The target was an HTH domain-containing protein: MTGTDPTTDSADGALAAATADDPATGLRAVRSLRVLADRLETLQVGRARELGWSWQDIADALGVSRQAVHQKHHRRD

The starting antibody Fv, with each chain numbered sequentially, was: VH: EVQLVESGGGLVKPGGSLKLSCAASGFTFDDYYMSWVRQTPEKRLEWVAMINQSGSDTYYPDSVKGRFTISRDNAKNTLYLQMSSLRSEDTAMYYCARDNELGASDYWGQGTLVTVSS VL: DIQMTQSPASQSASLGESVTITCLASQTVSSFLAWYQQKPGKSPQLLIYAASQLADGVPSRFSGSGSGTKFSFKISSLQAEDFVSYYCQQVLFLPYTFGGGTKLEIK

Co-folded model of the target and the binder:
Amino acid sequence: MTGTDPTTDSADGALAAATADDPATGLRAVRSLRVLADRLETLQVGRARELGWSWQDIADALGVSRQAVHQKHHRRD
Amino acid sequence: EVQLVESGGGLVKPGGSLKLSCAASGFTFDDYYMSWVRQTPEKRLEWVAMINQSGSDTYYPDSVKGRFTISRDNAKNTLYLQMSSLRSEDTAMYYCARDNELGASDYWGQGTLVTVSS
Amino acid sequence: DIQMTQSPASQSASLGESVTITCLASQTVSSFLAWYQQKPGKSPQLLIYAASQLADGVPSRFSGSGSGTKFSFKISSLQAEDFVSYYCQQVLFLPYTFGGGTKLEIK
């Protein structure tokens, strides 16, 4: 079965690897997920700013302080 | 225009060391993850190093981990690859690449050739 | 590590034809797949990212599709400059890995 068949595989390969019994495999997958999350945060913050969101609106959505979001992302604005 | 220009390639003996540089211009350098990708004489592509925007996190495949070190100087808009304990299988064209927010390398330099031979 | 199996390794075709190249991932990479073109003596150039998104300036005869483990890259109405090499790369799971490449040759 391929990973594109939703009736037999409901998990993303990186998510499945992150829950592996072998911690070396699991921790490498955790690193992959952290990179993905950082890239997607940058993407979505950029989109939100283009749509006129305030830094506070973005911070509320991310569950962090306005100062943290602004420090990390303001150069892209 | 976005430009990436690699330098520092050359001929080295096995066990030797070499430091590659990549001069970046035409974009805000410290906004981007950067990568090194190499191409072997057999034309296979291999991702060999990546660094986040600030330089605080680095990533390598097992084939080069412990021997290669990626770094960046954001004040000089320059990416580096320090290679040590070089082996014949490290012979390749080394490309500097800028990564987009979905992980694809959207701009590449012209490459610098590294030959590891007795 | 995720193995990317790219096929065919080599393909002959005529001007104006359409060709499809495939990449199979050993485990799901969702839609985090890129396609690159490489002309002889030049560096690779991004054509498709996120499986189906055309990079800026890339002609619309190029397209990509798929998600999970099976991905297709299609060139419609082949032009002379298209008879070069193509590579896929998965960019979800470290270490990032490329397919073995496909060389497209004019018949």

All structures and binding changes here came from computer predictions of the interface, and none was measured.

## Round 1

We began with heavy-chain T to I at position 58 and light-chain Y to G at position 96. T58 had hydrogen-bonded through its backbone to the target's R31, and Y96 had bonded to the target's R39.

Carrying both, the antibody lost predicted affinity, so the starting design stayed. I58 kept the backbone bond, but G96 made no lasting contact, and heavy-chain Y59 came off the target's R31 and V35. New salt bridges elsewhere apparently could not make up for those losses.

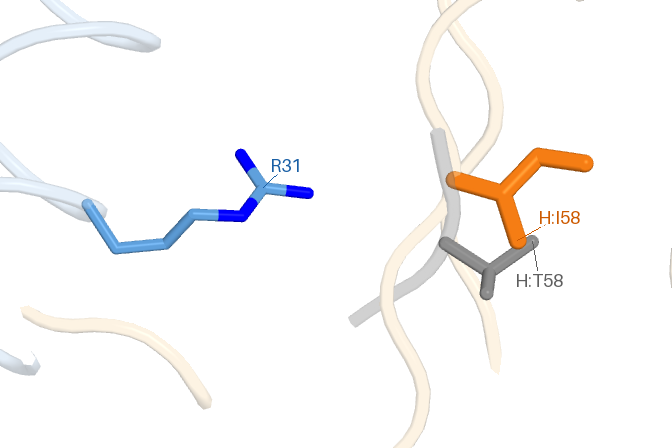
Heavy-chain T to I at position 58 beside target R31, with the old side chain gray, the new one orange and the target blue. Here and below, any dashes link polar atoms that lie close in one sampled model; a bond that most other predictions lack is treated as absent in the text.

## Round 2

In the light chain's CDR-L1 came T to D at position 28 and F to Y at position 32. T28 had grazed the target's G13, while F32 had rested on its L36.

With these in place, predicted binding was stronger, and both were carried forward. D28 settled against G13. Y32 kept L36 and also reached the target's P6, packing against it and hydrogen-bonding to its backbone. Either mutation may have helped.

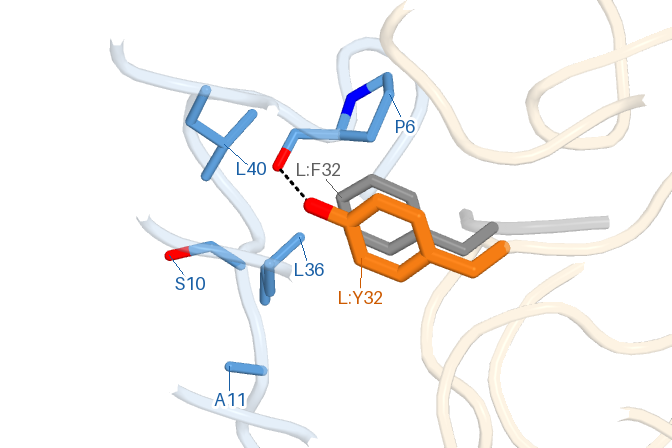
Light-chain F to Y at position 32, with target P6, L36 and L40.

## Round 3

Next was heavy-chain G to T at position 103, in CDR-H3, where glycine had only brushed the target's R39.

Once introduced, it badly compromised predicted affinity and was dropped. T103 pressed against R39, while light-chain Y96 lost its bond to that arginine. A branched side chain probably crowded the site or strained the loop.

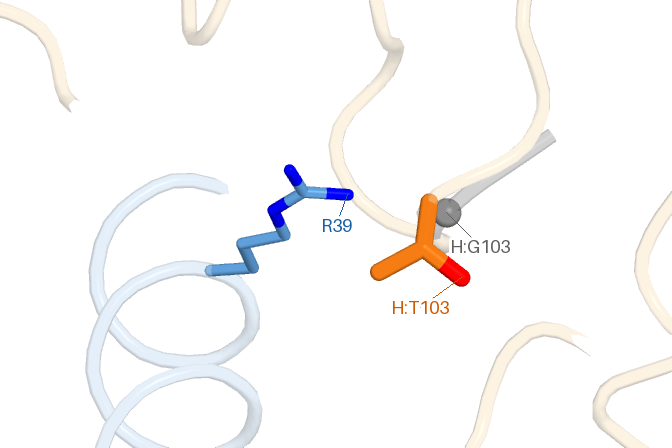
Heavy-chain G to T at position 103, with target R39.

## Round 4

Heavy-chain N to A at position 100 came with light-chain Y to R at position 32. N100 had skimmed the target's R39, and Y32 had engaged its P6 and L36.

The pair made for a much worse predicted binder and was discarded. A100 gained a backbone bond to R39, but R32 lost P6 and scarcely reached the target's L36 and L40. A charge likely suited those leucines poorly, though either mutation could have been responsible.

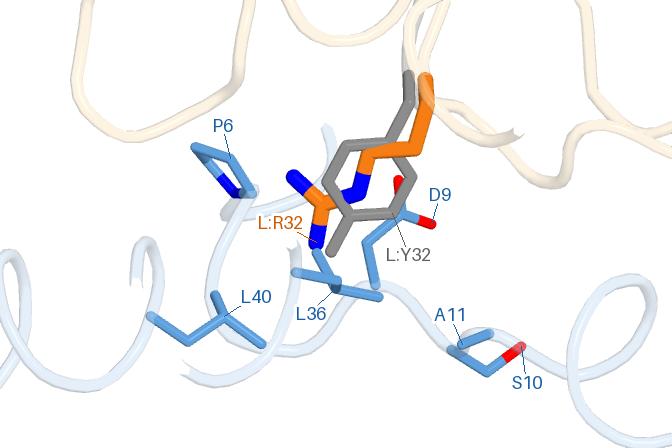
Light-chain Y to R at position 32, with target P6, L36 and L40.

## Round 5

We then had light-chain S to R at position 30. The serine had hydrogen-bonded to the backbone of the target's D9.

The modelled grip was worse, so serine stayed. R30 found no stable partner, and light-chain D28 and F93 lost the target's G13 and A17, respectively. The long side chain may have unsettled this corner.

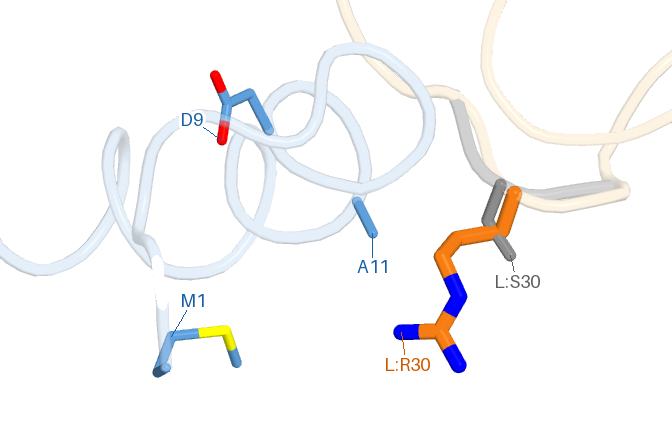
Light-chain S to R at position 30, with target M1, D9 and A11.

## Round 6

In the light chain's CDR-L3 came F to L at position 93. The ring had lain against G13, A14 and A17 on a target helix.

Predicted affinity held about steady, and the mutation was not kept. L93 retained only A14, suggesting that a smaller hydrophobic group could still serve.

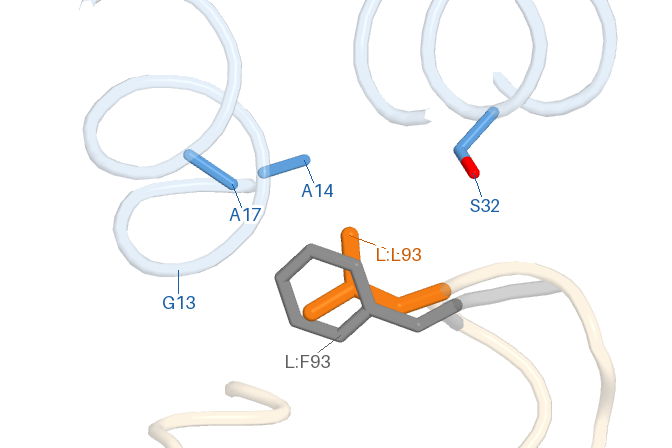
Light-chain F to L at position 93, with target G13, A14 and A17.

## Round 7

The light chain took D to T at position 28 and L to Y at position 94. D28 had contacted the target's G13, and L94 had packed on its S32 and bonded to it through the backbone.

Modelled binding was about the same as for the best design so far, which stood. T28 still met G13. Y94 kept the backbone bond, lay against the target's R28 and R31 and bonded to R31, but light-chain Y96 lost its bond to the target's R39. Gains and losses may have cancelled.

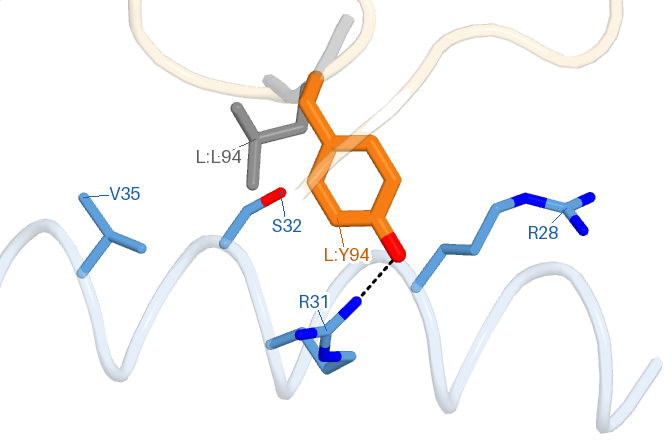
Light-chain L to Y at position 94, with target R28, R31 and S32.

## Round 8

Heavy-chain Y to H at position 32 changed a CDR-H1 residue that had only grazed the target's R76.

Computed affinity was conserved, and tyrosine stayed. H32 made no lasting contact, but there had probably been little to lose.

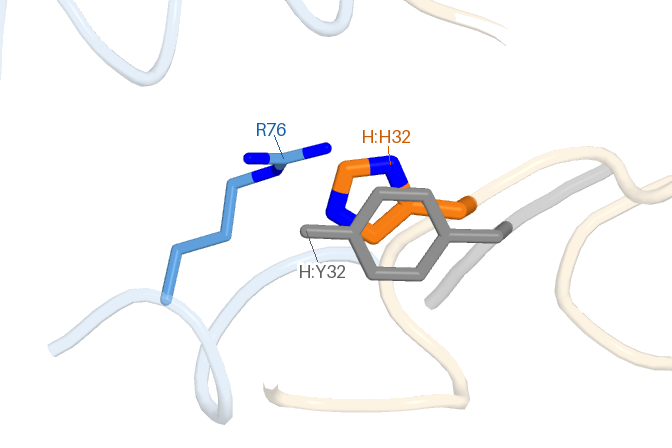
Heavy-chain Y to H at position 32, with target R76.

## Round 9

Light-chain S to G at position 31 joined F to L at position 93. S31 had brushed the target's P6 and D9, and F93 had covered its G13, A14 and A17.

The predicted binder was essentially unchanged, and neither was adopted. G31 drifted out of contact, while L93 met the target's A14 and A29. The serine seemed dispensable.

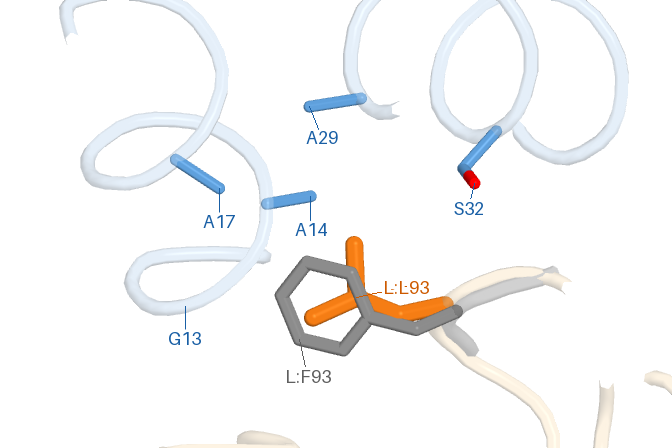
Light-chain F to L at position 93, with target A14, A17 and A29.

## Round 10

Heavy-chain D to Y at position 31 came with light-chain Y to F at position 32. D31 had packed on the target's R76 and bonded to it through the backbone, while Y32 had held the target's P6 and L36.

The modelled grip was about the same, so both were left behind. Y31 lay on R76 without the bond, and F32 kept only L36. Light-chain D28 gained a bond to the backbone of the target's G13, perhaps compensating.

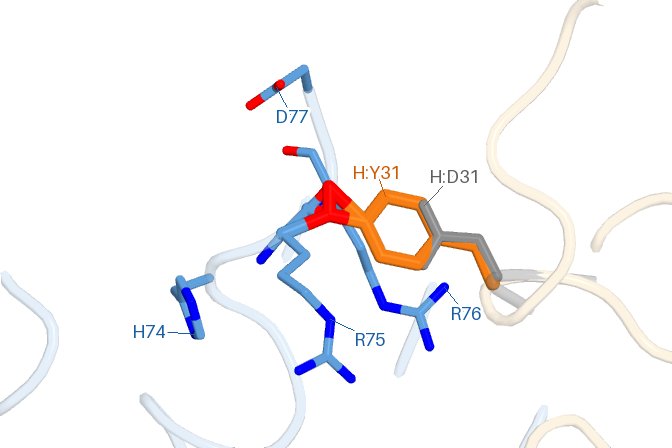
Heavy-chain D to Y at position 31, with target R75 and R76.

## Round 11

Light-chain F to Y at position 93 added a hydroxyl to the ring facing the target's G13, A14 and A17.

Predicted affinity fell, and phenylalanine stayed. Y93 still packed on both alanines and bonded to the backbone of G13 and A14. Since leucine had been tolerated, burying a polar group here may have cost more than those bonds repaid.

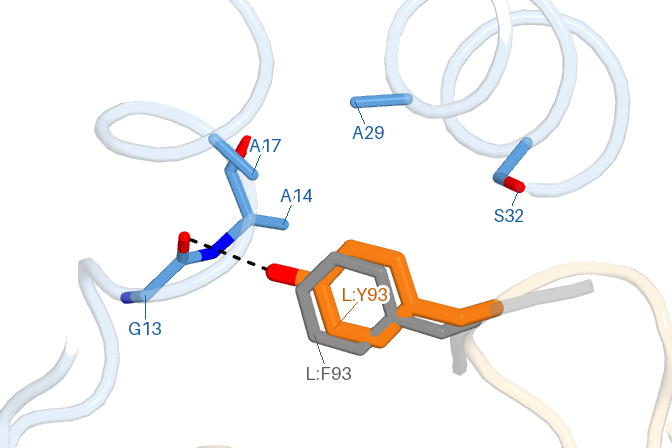
Light-chain F to Y at position 93, with target G13, A14 and A17.

## Round 12

In the heavy chain's CDR-H2 came Y to K at position 59. The tyrosine had lain across the target's R31 and V35.

With lysine in place, predicted binding was far weaker, and the mutation was dropped. K59 hardly reached either residue, and heavy-chain T58 lost its backbone bond to R31. Replacing a flat ring with a positive charge beside an arginine likely hurt both packing and electrostatics.

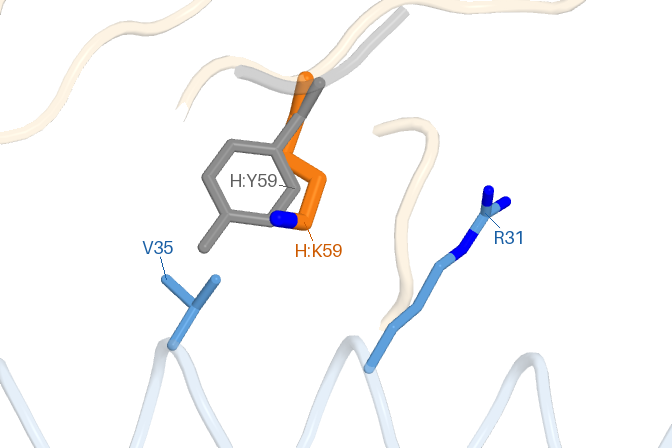
Heavy-chain Y to K at position 59, with target R31 and V35.

## Round 13

Heavy-chain T to S at position 58 accompanied light-chain S to A at position 31. T58 had bonded through its backbone to the target's R31, and S31 had skimmed the target's P6 and D9.

Modelled affinity was conserved, and neither was retained. A31 had no steady contact, and S58 kept the bond, which evidently did not require threonine.

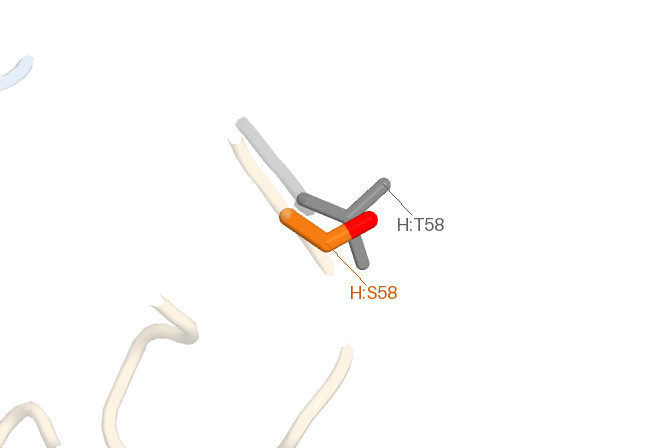
Heavy-chain T to S at position 58, with no target residue near enough to draw.

## Round 14

Heavy-chain D to G at position 31 removed a side chain from a residue that had packed on the target's R76 and bonded to it through the backbone.

This made for a better predicted binder and became the best design so far. G31 kept the bond, while heavy-chain T28 and D30 closed onto the target's R75, and heavy-chain Y32 onto R76. Glycine probably let the loop sit closer.

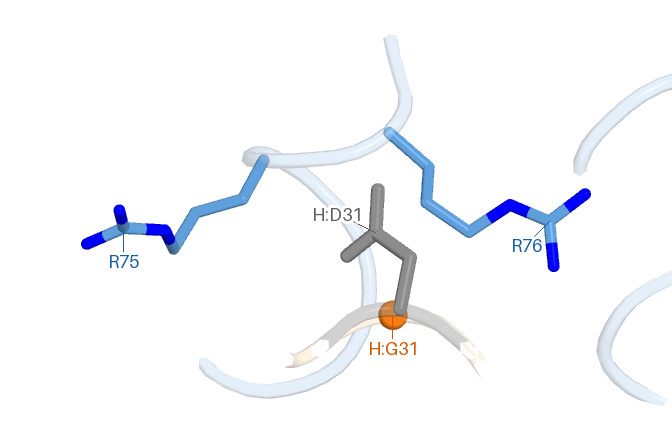
Heavy-chain D to G at position 31, with target R75 and R76.

## Round 15

Heavy-chain D to E at position 57 lengthened an acidic residue that had made no steady contact.

The computed grip was about the same, and aspartate stayed. E57 reached the target's R31 to form a salt bridge, though competition from water may have left little net gain.

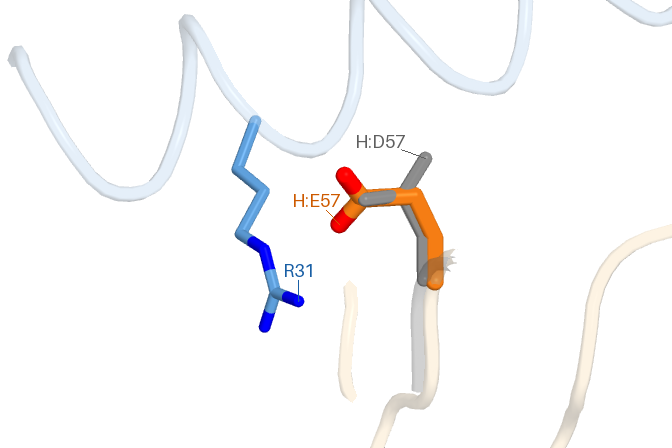
Heavy-chain D to E at position 57, with target R31.

## Round 16

Heavy-chain D to E at position 57 returned with light-chain F to W at position 93. D57 had lacked a stable partner, and F93 had covered the target's G13, A14 and A17.

With both, predicted affinity rose, and they were kept. E57 again bridged to the target's R31. W93 spanned the target's A14, A29, S32 and L33, while light-chain D28 gained packing and a hydrogen bond at A14. Because E57 alone had changed little, tryptophan probably drove the gain, perhaps by filling the space between helical segments.

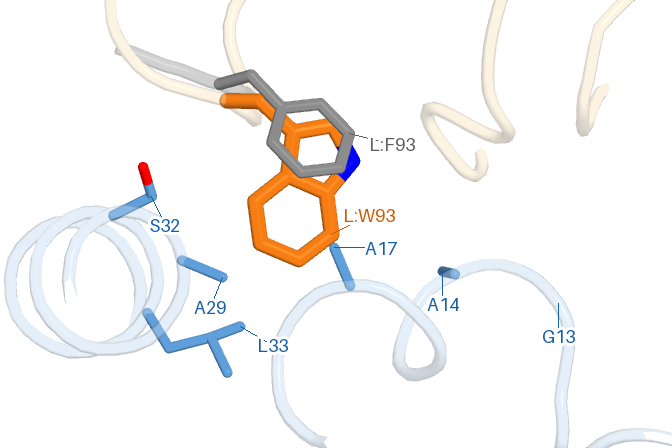
Light-chain F to W at position 93, with target A14, A29, S32 and L33.

## What the predictions favored

That design was the best overall, with a confidently modelled interface and far better predicted binding than the start: VH: EVQLVESGGGLVKPGGSLKLSCAASGFTFDGYYMSWVRQTPEKRLEWVAMINQSGSETYYPDSVKGRFTISRDNAKNTLYLQMSSLRSEDTAMYYCARDNELGASDYWGQGTLVTVSS VL: DIQMTQSPASQSASLGESVTITCLASQDVSSYLAWYQQKPGKSPQLLIYAASQLADGVPSRFSGSGSGTKFSFKISSLQAEDFVSYYCQQVLWLPYTFGGGTKLEIK

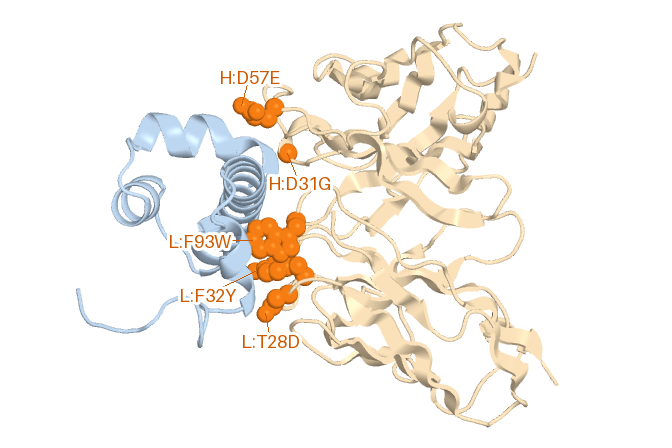
The final complex, with the target pale blue, the binder pale orange and the side chains that differed from the start as orange spheres.

The predictions favored broad, largely nonpolar contact with the target's helices: tryptophan at light-chain 93 near A14 and L33, an aromatic ring at light-chain 32 on L36, and tyrosine at heavy-chain 59 across R31 and V35. Heavy-chain Y33 and M50, never varied, also covered V35.

Acidic and hydrogen-bonding groups met the target's arginines: heavy-chain D30 at R75, E101 at R76, E57 at R31, and D99 with light-chain Y96 at R39. Small residues were favored in the loops, notably glycine at heavy-chain 31 and 103 and serine at light-chain 30.

The predictions argued against positive charges at heavy-chain 59 and light-chain 30, and possibly light-chain 32, as well as tyrosine at light-chain 93 and crowding beside the target's R39. An added hydrogen bond or salt bridge did not by itself ensure better predicted binding.